A nanobody against fibroblast growth factor

The surface of fibroblast growth factor that this nanobody covers is built from strands, the loops between them and a short helix. Leucines make part of it nonpolar, while charged side chains and an exposed stretch of backbone offer polar partners.

Target sequence: MFSSSHRVKLQLQAEERGVVSIKGVSANRFLAMKEDGRLLALKCATEECFFFERLESNNYNTYRSRKYSDWYVALKRTGQYKPGPKTGPGQKAILFLPMSAKS

Starting nanobody sequence: QVQLVETGGGLVQPGGSLRLSCAASGFTFEEDLMGWARQVPGKGLEWVSYIDGDDYIGYQSSVKGRFTISRDNAKSTVYLQMNSLKPEDTAVYYCAREPMLIFALLDGEGPAYWGQGTQVTVSS

Folding the sequences together gives this model.
């Protein structure tokens, strides 16, 4: 489902040890997980924008919502996100190649 | 051209029921979130419920258990069954579409709604 010509750059910002925010570089907006499991993009980082970053044993990273701690950032093959309640440990959709965080 | 038309609002007593309908026309209907938002007097616009093309459904906590969203792709229609209505549910209800592509979200695309809304009033 991705446009083949579209590339969105992401930047991780270290907020504290093991906690990052995820920002789209072009629009300067932070990824947030809401209480209903939707993902949104906000101009300012709020507590819903913070994720635990964990390096898993397979050398991929997972990003688990700090506020809604049972739920992960997850992408389907189409580039659509999976709503939080449909996410969980063991899914391939929650695994991302490591990225450098900036502060 | 995408169009969304809301119907089914009205005046109802507390504890009553209403069913809202949203007739949609246009492309990419089943690829994005479809749902309902409401403008509550004295508050901003808030999401009520959404449904994606893979039948994931989300509800605002205050309506969970009372409202049921569904979609009928053959009729290009989204429904909101509202039961056990409370005065706090009084609002203008809008049918809404929101992108689920993560890159569209991070590029700043917000929810889009195209209807005039339908008034729901819950009072005795």
């Amino acid at each position: 489902m991705f446009s083949s010509s579209h590339r969105v750059k992401l930047q991780l910002q270290a907020e504290e040890r093991g906690v990052v925010s995820i920002k789209g570089v072009s629009a300067n907006r932070f990824l947030a997980m809401k209480e209903d499991g939707r993902l949104l993009a906000l101009k300012c980082a709020t507590e819903e924008c913070f994720f635990f970053e964990r390096l898993e044993s397979n050398n991929y990273n997972t990003y688990r919502s700090r506020k809604y701690s049972d739920w992960y950032v997850a992408l389907k093959r189409t580039g659509q996100y999976k709503p939080g309640p449909k996410t969980g440990p063991g899914q391939k959709a929650i695994l991302f190649l490591p990225m450098s965080a900036k502060s | 051209q995408v169009q969304l038309v809301e119907t089914g609002g009205g005046l109802v007593q507390p504890g009553g029921s209403l069913r809202l309908s949203c007739a949609a026309s246009g492309f990419t209907f089943e690829e994005d979130l479809m749902g309902w938002a409401r403008q509550v007097p004295g508050k901003g616009l808030e999401w009520v419920s959404y449904i994606d093309g893979d039948d994931y459904i989300g509800y605002q906590s205050s309506v969970k258990g009372r409202f049921t969203i569904s979609r009928d792709n053959a009729k290009s229609t989204v429904y909101l069954q509202m039961n056990s209505l409370k005065p706090e549910d009084t609002a203008v209800y809008y049918c809404a579409r929101e992108p689920m592509l993560i890159f569209a979200l991070l590029d700043g695309e917000g929810p889009a709604y195209w209807g005039q809304g339908t008034q729901v009033t819950v009072s005795s």

Residues are numbered sequentially along each chain, not by an antibody scheme. Of the binder's three recognition loops, CDR1 touches target Arg38 and Gln80, and CDR2 reaches from target Asp36 to Lys76 and the helix at Pro85 and Lys86. CDR3 follows the target loop from Gly79 to Pro83 and covers the nearby leucines.

Every complex described here is modeled, and every outcome is a prediction drawn from those models rather than a measurement. Each mutant is made from and compared with the template, the best design up to that point.

The first mutant, Asp52Leu, replaces a CDR2 aspartate that only grazes target Pro83. What it does is reduce predicted binding, and the template stays. The mutant cannot be placed reliably on the target, so no contacts explain the loss. Leucine is close to aspartate in size but uncharged, and may be a poorer neighbor for the target's lysines.

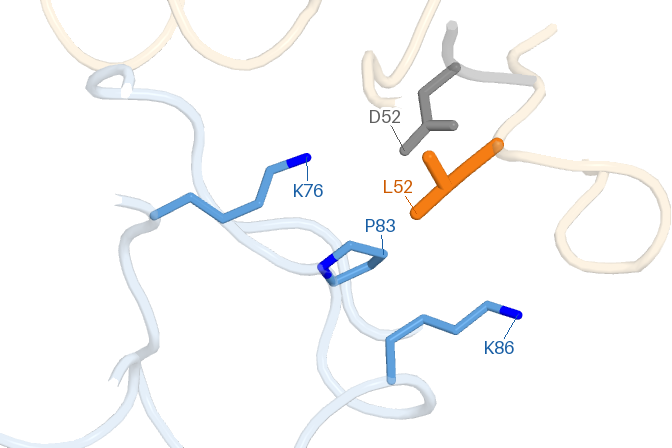
Asp52Leu is shown with target Lys76, Pro83 and Lys86, the old side chain in gray, the new one in orange and target residues in blue. Only one of the repeated predictions is pictured each time, with dashes for its possible hydrogen bonds; the text follows the consensus of the predictions, so the two can differ.

Gly53Asp and Leu105Ile come together. The CDR2 glycine has no lasting contact, while the CDR3 leucine rests on target Leu39 and Tyr81. The predicted outcome is a more stable complex, and both mutations enter the template. Asp53 forms a salt bridge with target Lys76 and a hydrogen bond to Gln80. Ile105 keeps target Tyr81 but trades Leu39 for Leu40 and Ala41, and binder Asp52 settles against target Pro83. Either the charge pairing or the repacking could account for the gain.

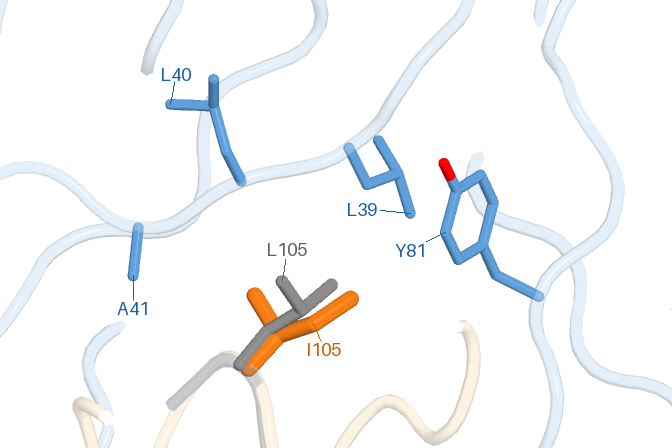
Leu105Ile is shown with target Leu39, Leu40, Ala41 and Tyr81.

The next mutant combines Asp52Phe and Leu106Glu. In the template, Asp52 touches target Pro83 and pairs with Lys86, and Leu106 in CDR3 lies on target Gly24 and Leu31. Where these mutations are made, computed affinity falls sharply, and neither is kept. No dependable binding geometry emerges. Losing a salt bridge and pressing a carboxylate against a nonpolar surface are both plausible costs.

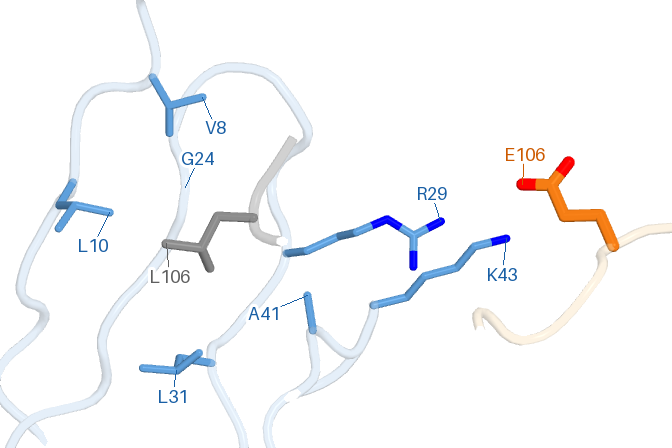
Leu106Glu, laid onto the template's pose, is shown with target Val8, Leu10, Gly24, Arg29 and Leu31.

Tyr56Glu alters a CDR2 residue that lies against target Pro83, Pro85 and Lys86. It would seem to leave predicted affinity far lower, and the tyrosine stays. The model finds no convincing placement. Although glutamate might in principle pair with the lysine, it probably cannot replace the broad face that an aromatic ring offers to prolines.

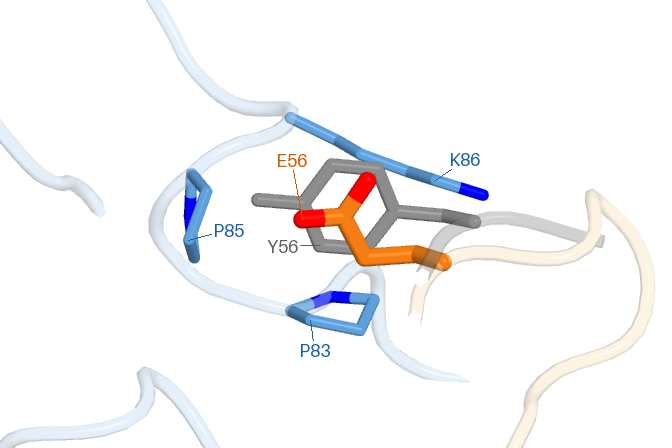
Tyr56Glu is shown with target Pro83, Pro85 and Lys86.

Glu31Phe in CDR1 is joined by Met100Gly and Asp107Thr in CDR3. Glu31 makes a backbone hydrogen bond to target Gln80, and Asp107 brushes target Ser26 and Ala27. Met100 fits against target Gln80, Tyr81 and Pro83, its backbone bonded to that of Tyr81. Our model suggests that the combination greatly hinders recognition, and it is set aside. With the bound arrangement uncertain, one suspect is glycine, which removes the methionine's packing and loosens the loop, though the other mutations may contribute.

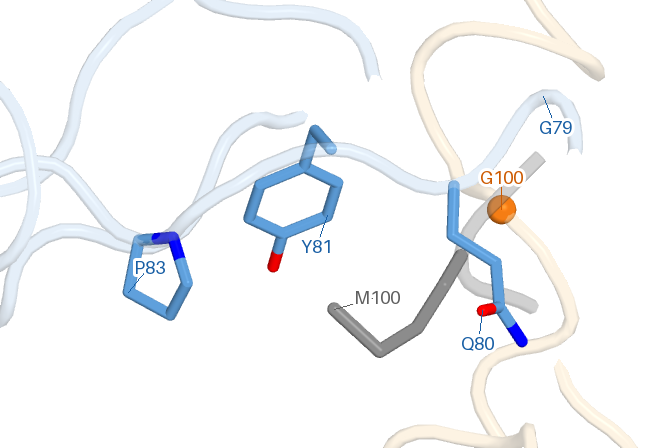
Met100Gly is shown with target Gly79, Gln80, Tyr81 and Pro83.

Leu101Tyr changes the neighboring CDR3 residue, which covers target Gly79 and Gln80. Its effect is to boost predicted binding, and the mutant becomes the template. Tyr101 retains those contacts and extends to target Thr78. The flat ring probably covers more of this loop than a branched leucine can.

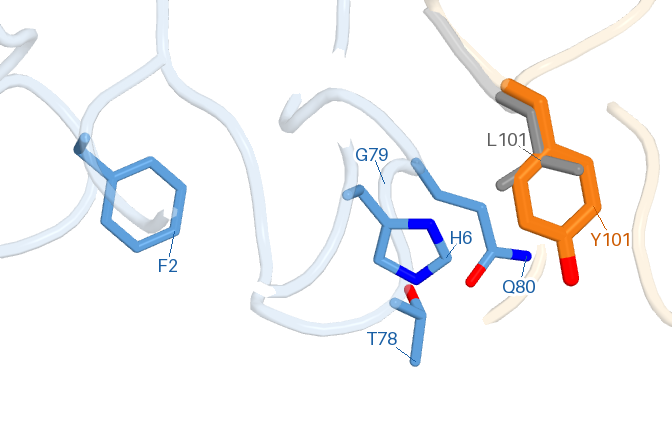
Leu101Tyr is shown with target Thr78, Gly79 and Gln80.

Tyr56Leu replaces the ring beside target Pro83, Pro85 and Lys86, while Glu98Asp shortens the CDR3 acid that pairs with target Arg38. The computed outcome is a much less stable complex, and the template is unchanged. The mutant has no well-defined position on the target. Leucine may match the prolines poorly, aspartate may fall short of the arginine, or both.

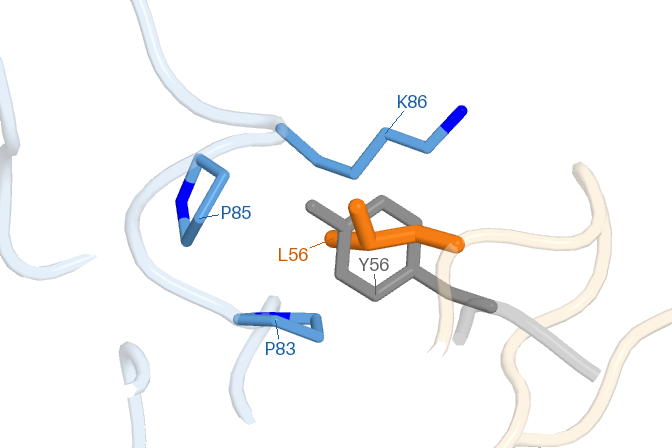
Tyr56Leu is shown with target Pro83, Pro85 and Lys86.

Another mutant carries Tyr50Trp, Tyr56Phe and Asp107Thr. Tyr50 in CDR2 touches target Asp36, Arg38 and Pro83 and hydrogen-bonds to the Asp36 backbone. Tyr56 lies on the target's prolines and Lys86, and Asp107 skims target Ser26 and Ala27. With these mutations, predicted affinity climbs, and all three are carried forward. Trp50 keeps the same packing partners and a hydrogen bond to target Asp36, while Phe56 holds target Pro85 and Lys86. Thr107 meets target Val8, and binder Phe103 gains target Arg7. The hydroxyl at position 56 appears dispensable, but no single mutation can claim the gain.

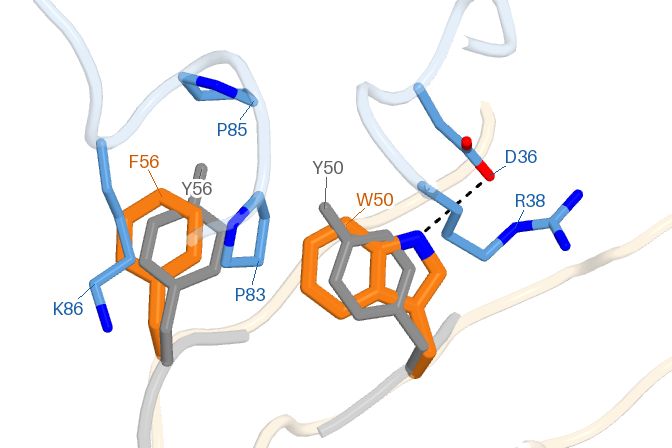
Tyr50Trp and Tyr56Phe are shown with target Asp36, Arg38, Pro83, Pro85 and Lys86.

Pro99Met and Met100Ser alter adjacent CDR3 residues. The proline scarcely reaches target Tyr81, whereas the methionine sits against Gln80, Tyr81 and Pro83. The pair appears to leave modeled affinity far lower and is dropped. No trustworthy complex results. Proline may hold the loop in shape, and serine, like glycine, may be too small to fill the methionine's place.

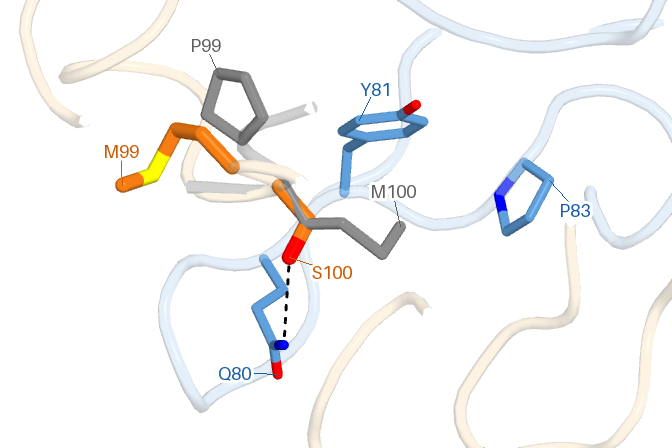
Pro99Met and Met100Ser are shown with target Gln80, Tyr81 and Pro83.

Tyr101Asp puts a short acid in place of the ring over target Gly79 and Gln80. Our model suggests that this hinders recognition, so the tyrosine remains. Asp101 makes only glancing contact with target Gly79, supporting the idea that this position rewards coverage of the loop.

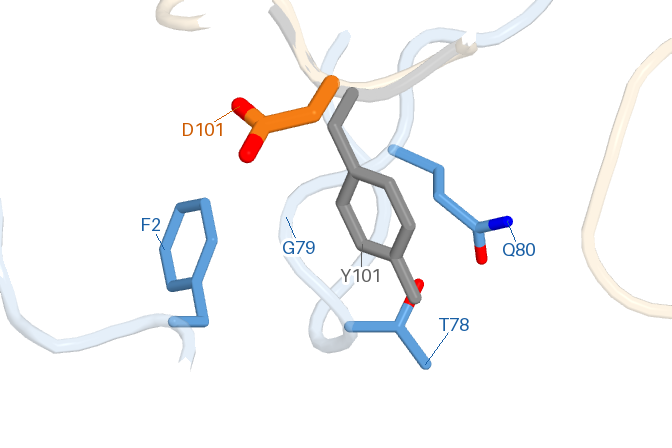
Tyr101Asp is shown with target Thr78, Gly79 and Gln80.

Glu98Asp is next paired with Tyr101Val, changing the residues that meet target Arg38 and target Gly79 and Gln80, respectively. What the pair does is cut predicted binding severely, and it is not retained. Its placement is unresolved. Valine probably covers less of the loop. Both mutants carrying Asp98 fare badly, which suggests that the acid's reach matters, although neither isolates it.

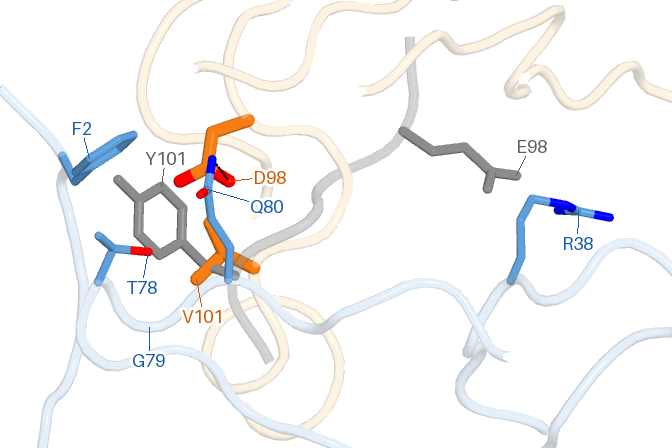
Glu98Asp and Tyr101Val are shown with target Arg38, Thr78, Gly79 and Gln80.

Trp50Met exchanges the indole that hydrogen-bonds to target Asp36 and contacts Asp36, Arg38 and Pro83 for a flexible chain. The predicted outcome is a greatly destabilized complex, and tryptophan stays. Met50 still touches target Asp36 and Arg38 but loses Pro83 and the hydrogen bond. Binder Phe56 picks up that proline, while binder Asp54 loses its salt bridge to target Lys76 and binder Phe103 leaves target Arg7. The rigid ring may therefore help to seat the wider interface.

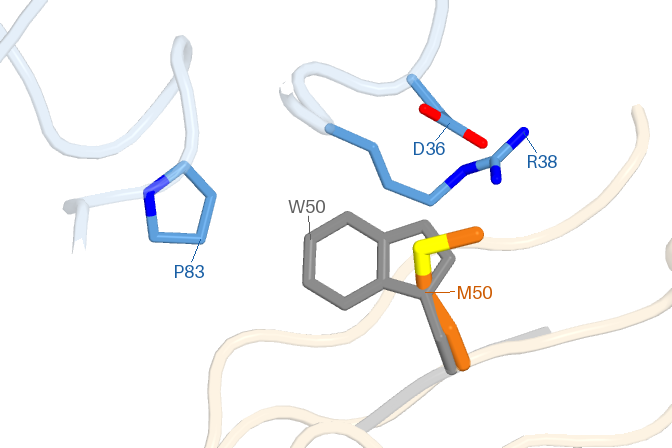
Trp50Met is shown with target Asp36, Arg38 and Pro83.

Asp53Phe replaces the acid that pairs with target Lys76 and hydrogen-bonds to Gln80. Where it is made, expected affinity declines, and the template keeps its aspartate. Phe53 finds no steady partner, and binder Asp52 and Phe103 lose touch with target Pro83 and Arg7, respectively. Polar pairing seems more useful here than bulk.

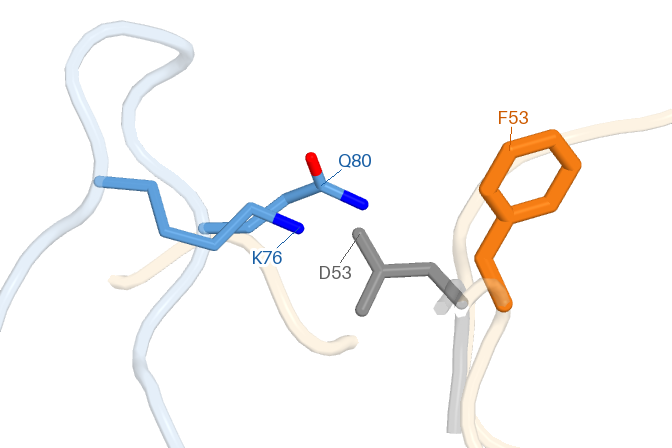
Asp53Phe is shown with target Lys76 and Gln80.

Gly58Tyr adds a side chain at a CDR2 position with no consistent target contact. It would seem to leave predicted affinity far higher, and the mutant becomes the template. Tyr58 lies against target Asp36, and binder Glu98 now packs against target Arg38 as well as pairing with it. The ring probably fills unused space at the edge of the interface, and replacing glycine may also steady the backbone.

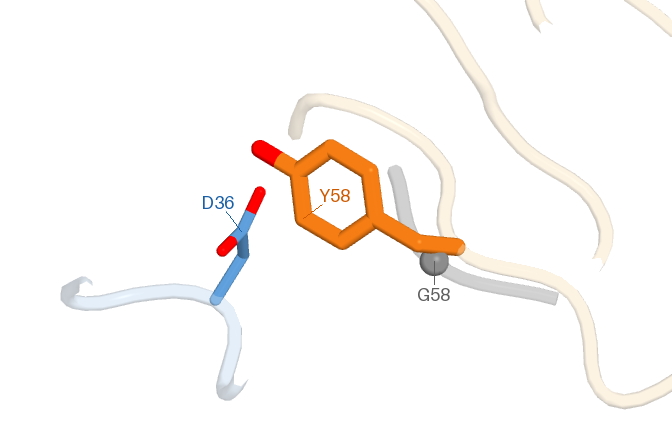
Gly58Tyr is shown with target Asp36.

Ile102Leu moves a methyl branch in a CDR3 residue that touches target Leu75 and bonds backbone to backbone with Gly79. Our model suggests that recognition is essentially unaffected, and the template keeps isoleucine. Leu102 makes the same contacts, so the site appears to accept either isomer.

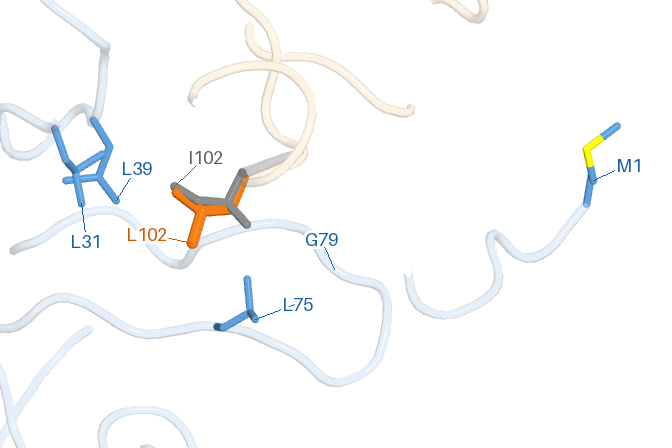
Ile102Leu is shown with target Leu31, Leu39, Leu75 and Gly79.

Thr107Val swaps a hydroxyl for a methyl group on a residue that, in this template, only brushes target Ser26 and Ala27. The effect is to reduce predicted binding, and threonine is retained. Val107 lightly touches the same residues and target Val8, which binder Leu106 also gains. These contacts do not explain the loss.

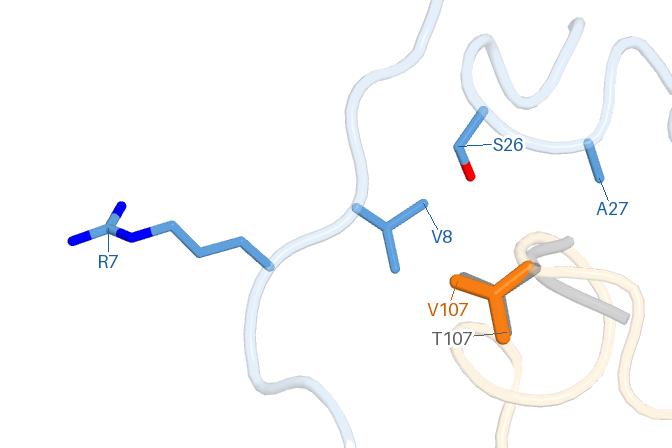
Thr107Val is shown with target Arg7, Val8, Ser26 and Ala27.

Asp52Thr, Asp53Ser and Tyr101Arg are made together. The aspartates pair with target Lys86 and Lys76, respectively, and the tyrosine covers target Thr78 through Gln80. The computed outcome is a far less stable complex, and the template stands. No binding mode can be assigned with confidence. Removing acids and adding an arginine plausibly spoils the charge match with the target's lysines, and loss of the ring may add to the cost.

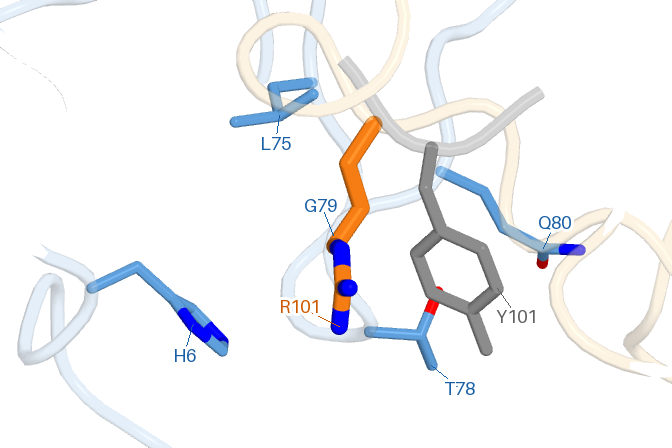
Tyr101Arg is shown with target Leu75, Thr78, Gly79 and Gln80.

Leu33Val, Met100Trp and Leu106Trp resize three nonpolar residues. Leu33 in CDR1 touches target Arg38, Met100 meets target Gln80, Tyr81 and Pro83, and Leu106 lies on target Leu10, Gly24 and Leu31. With these mutations, predicted affinity drops steeply, and none is kept. The model does not settle on a bound structure. The tryptophans may overfill their sites, and valine may not reach the arginine.

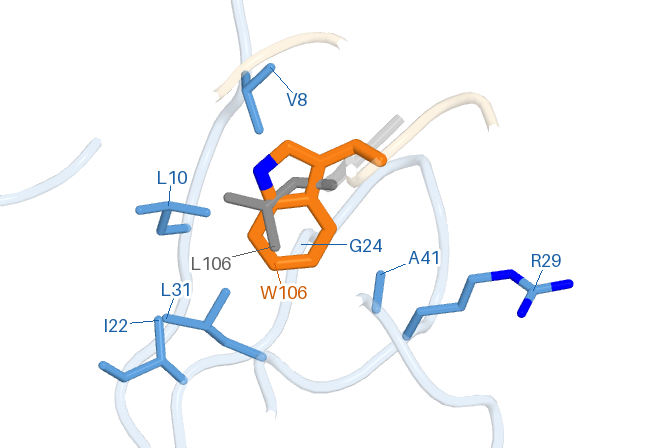
Leu106Trp is shown with target Val8, Leu10, Gly24 and Leu31.

The best design of the series carries Tyr50Trp, Gly53Asp, Tyr56Phe, Gly58Tyr, Leu101Tyr, Leu105Ile and Asp107Thr. It is predicted to bind far better than the starting nanobody, and its interface is modeled with confidence.

Its sequence: QVQLVETGGGLVQPGGSLRLSCAASGFTFEEDLMGWARQVPGKGLEWVSWIDDDDFIYYQSSVKGRFTISRDNAKSTVYLQMNSLKPEDTAVYYCAREPMYIFAILTGEGPAYWGQGTQVTVSS

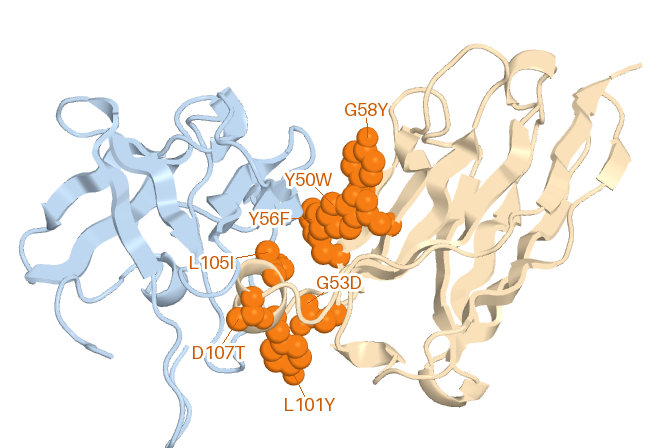
The whole complex is shown with the target in pale blue, the binder in pale orange and the side chains that differ from the start as orange spheres.

On this target, the predictions favor a CDR2 that combines acids with aromatic rings. Binder aspartates at 52, 53 and 54 complement target Lys76 and Lys86. Tryptophan at 50 and tyrosine at 58 sit against target Asp36, and a ring at 56 covers the target helix. Single mutations support the choices at 50, 52, 53, 56 and 58.

In CDR3, the predictions favor a broad ring at 101, isoleucine or leucine at 102, and threonine over valine at 107, with the loop's backbone bonded to target Gly79 and Tyr81. Less directly, since the evidence comes from combined mutations, they favor glutamate at 98 to reach target Arg38 and medium-sized nonpolar side chains at binder positions 100, 105 and 106. They argue against removing the acids that face the lysines or trading interface rings for smaller side chains, and probably against shrinking or enlarging Met100 or placing charge or extra bulk at 106.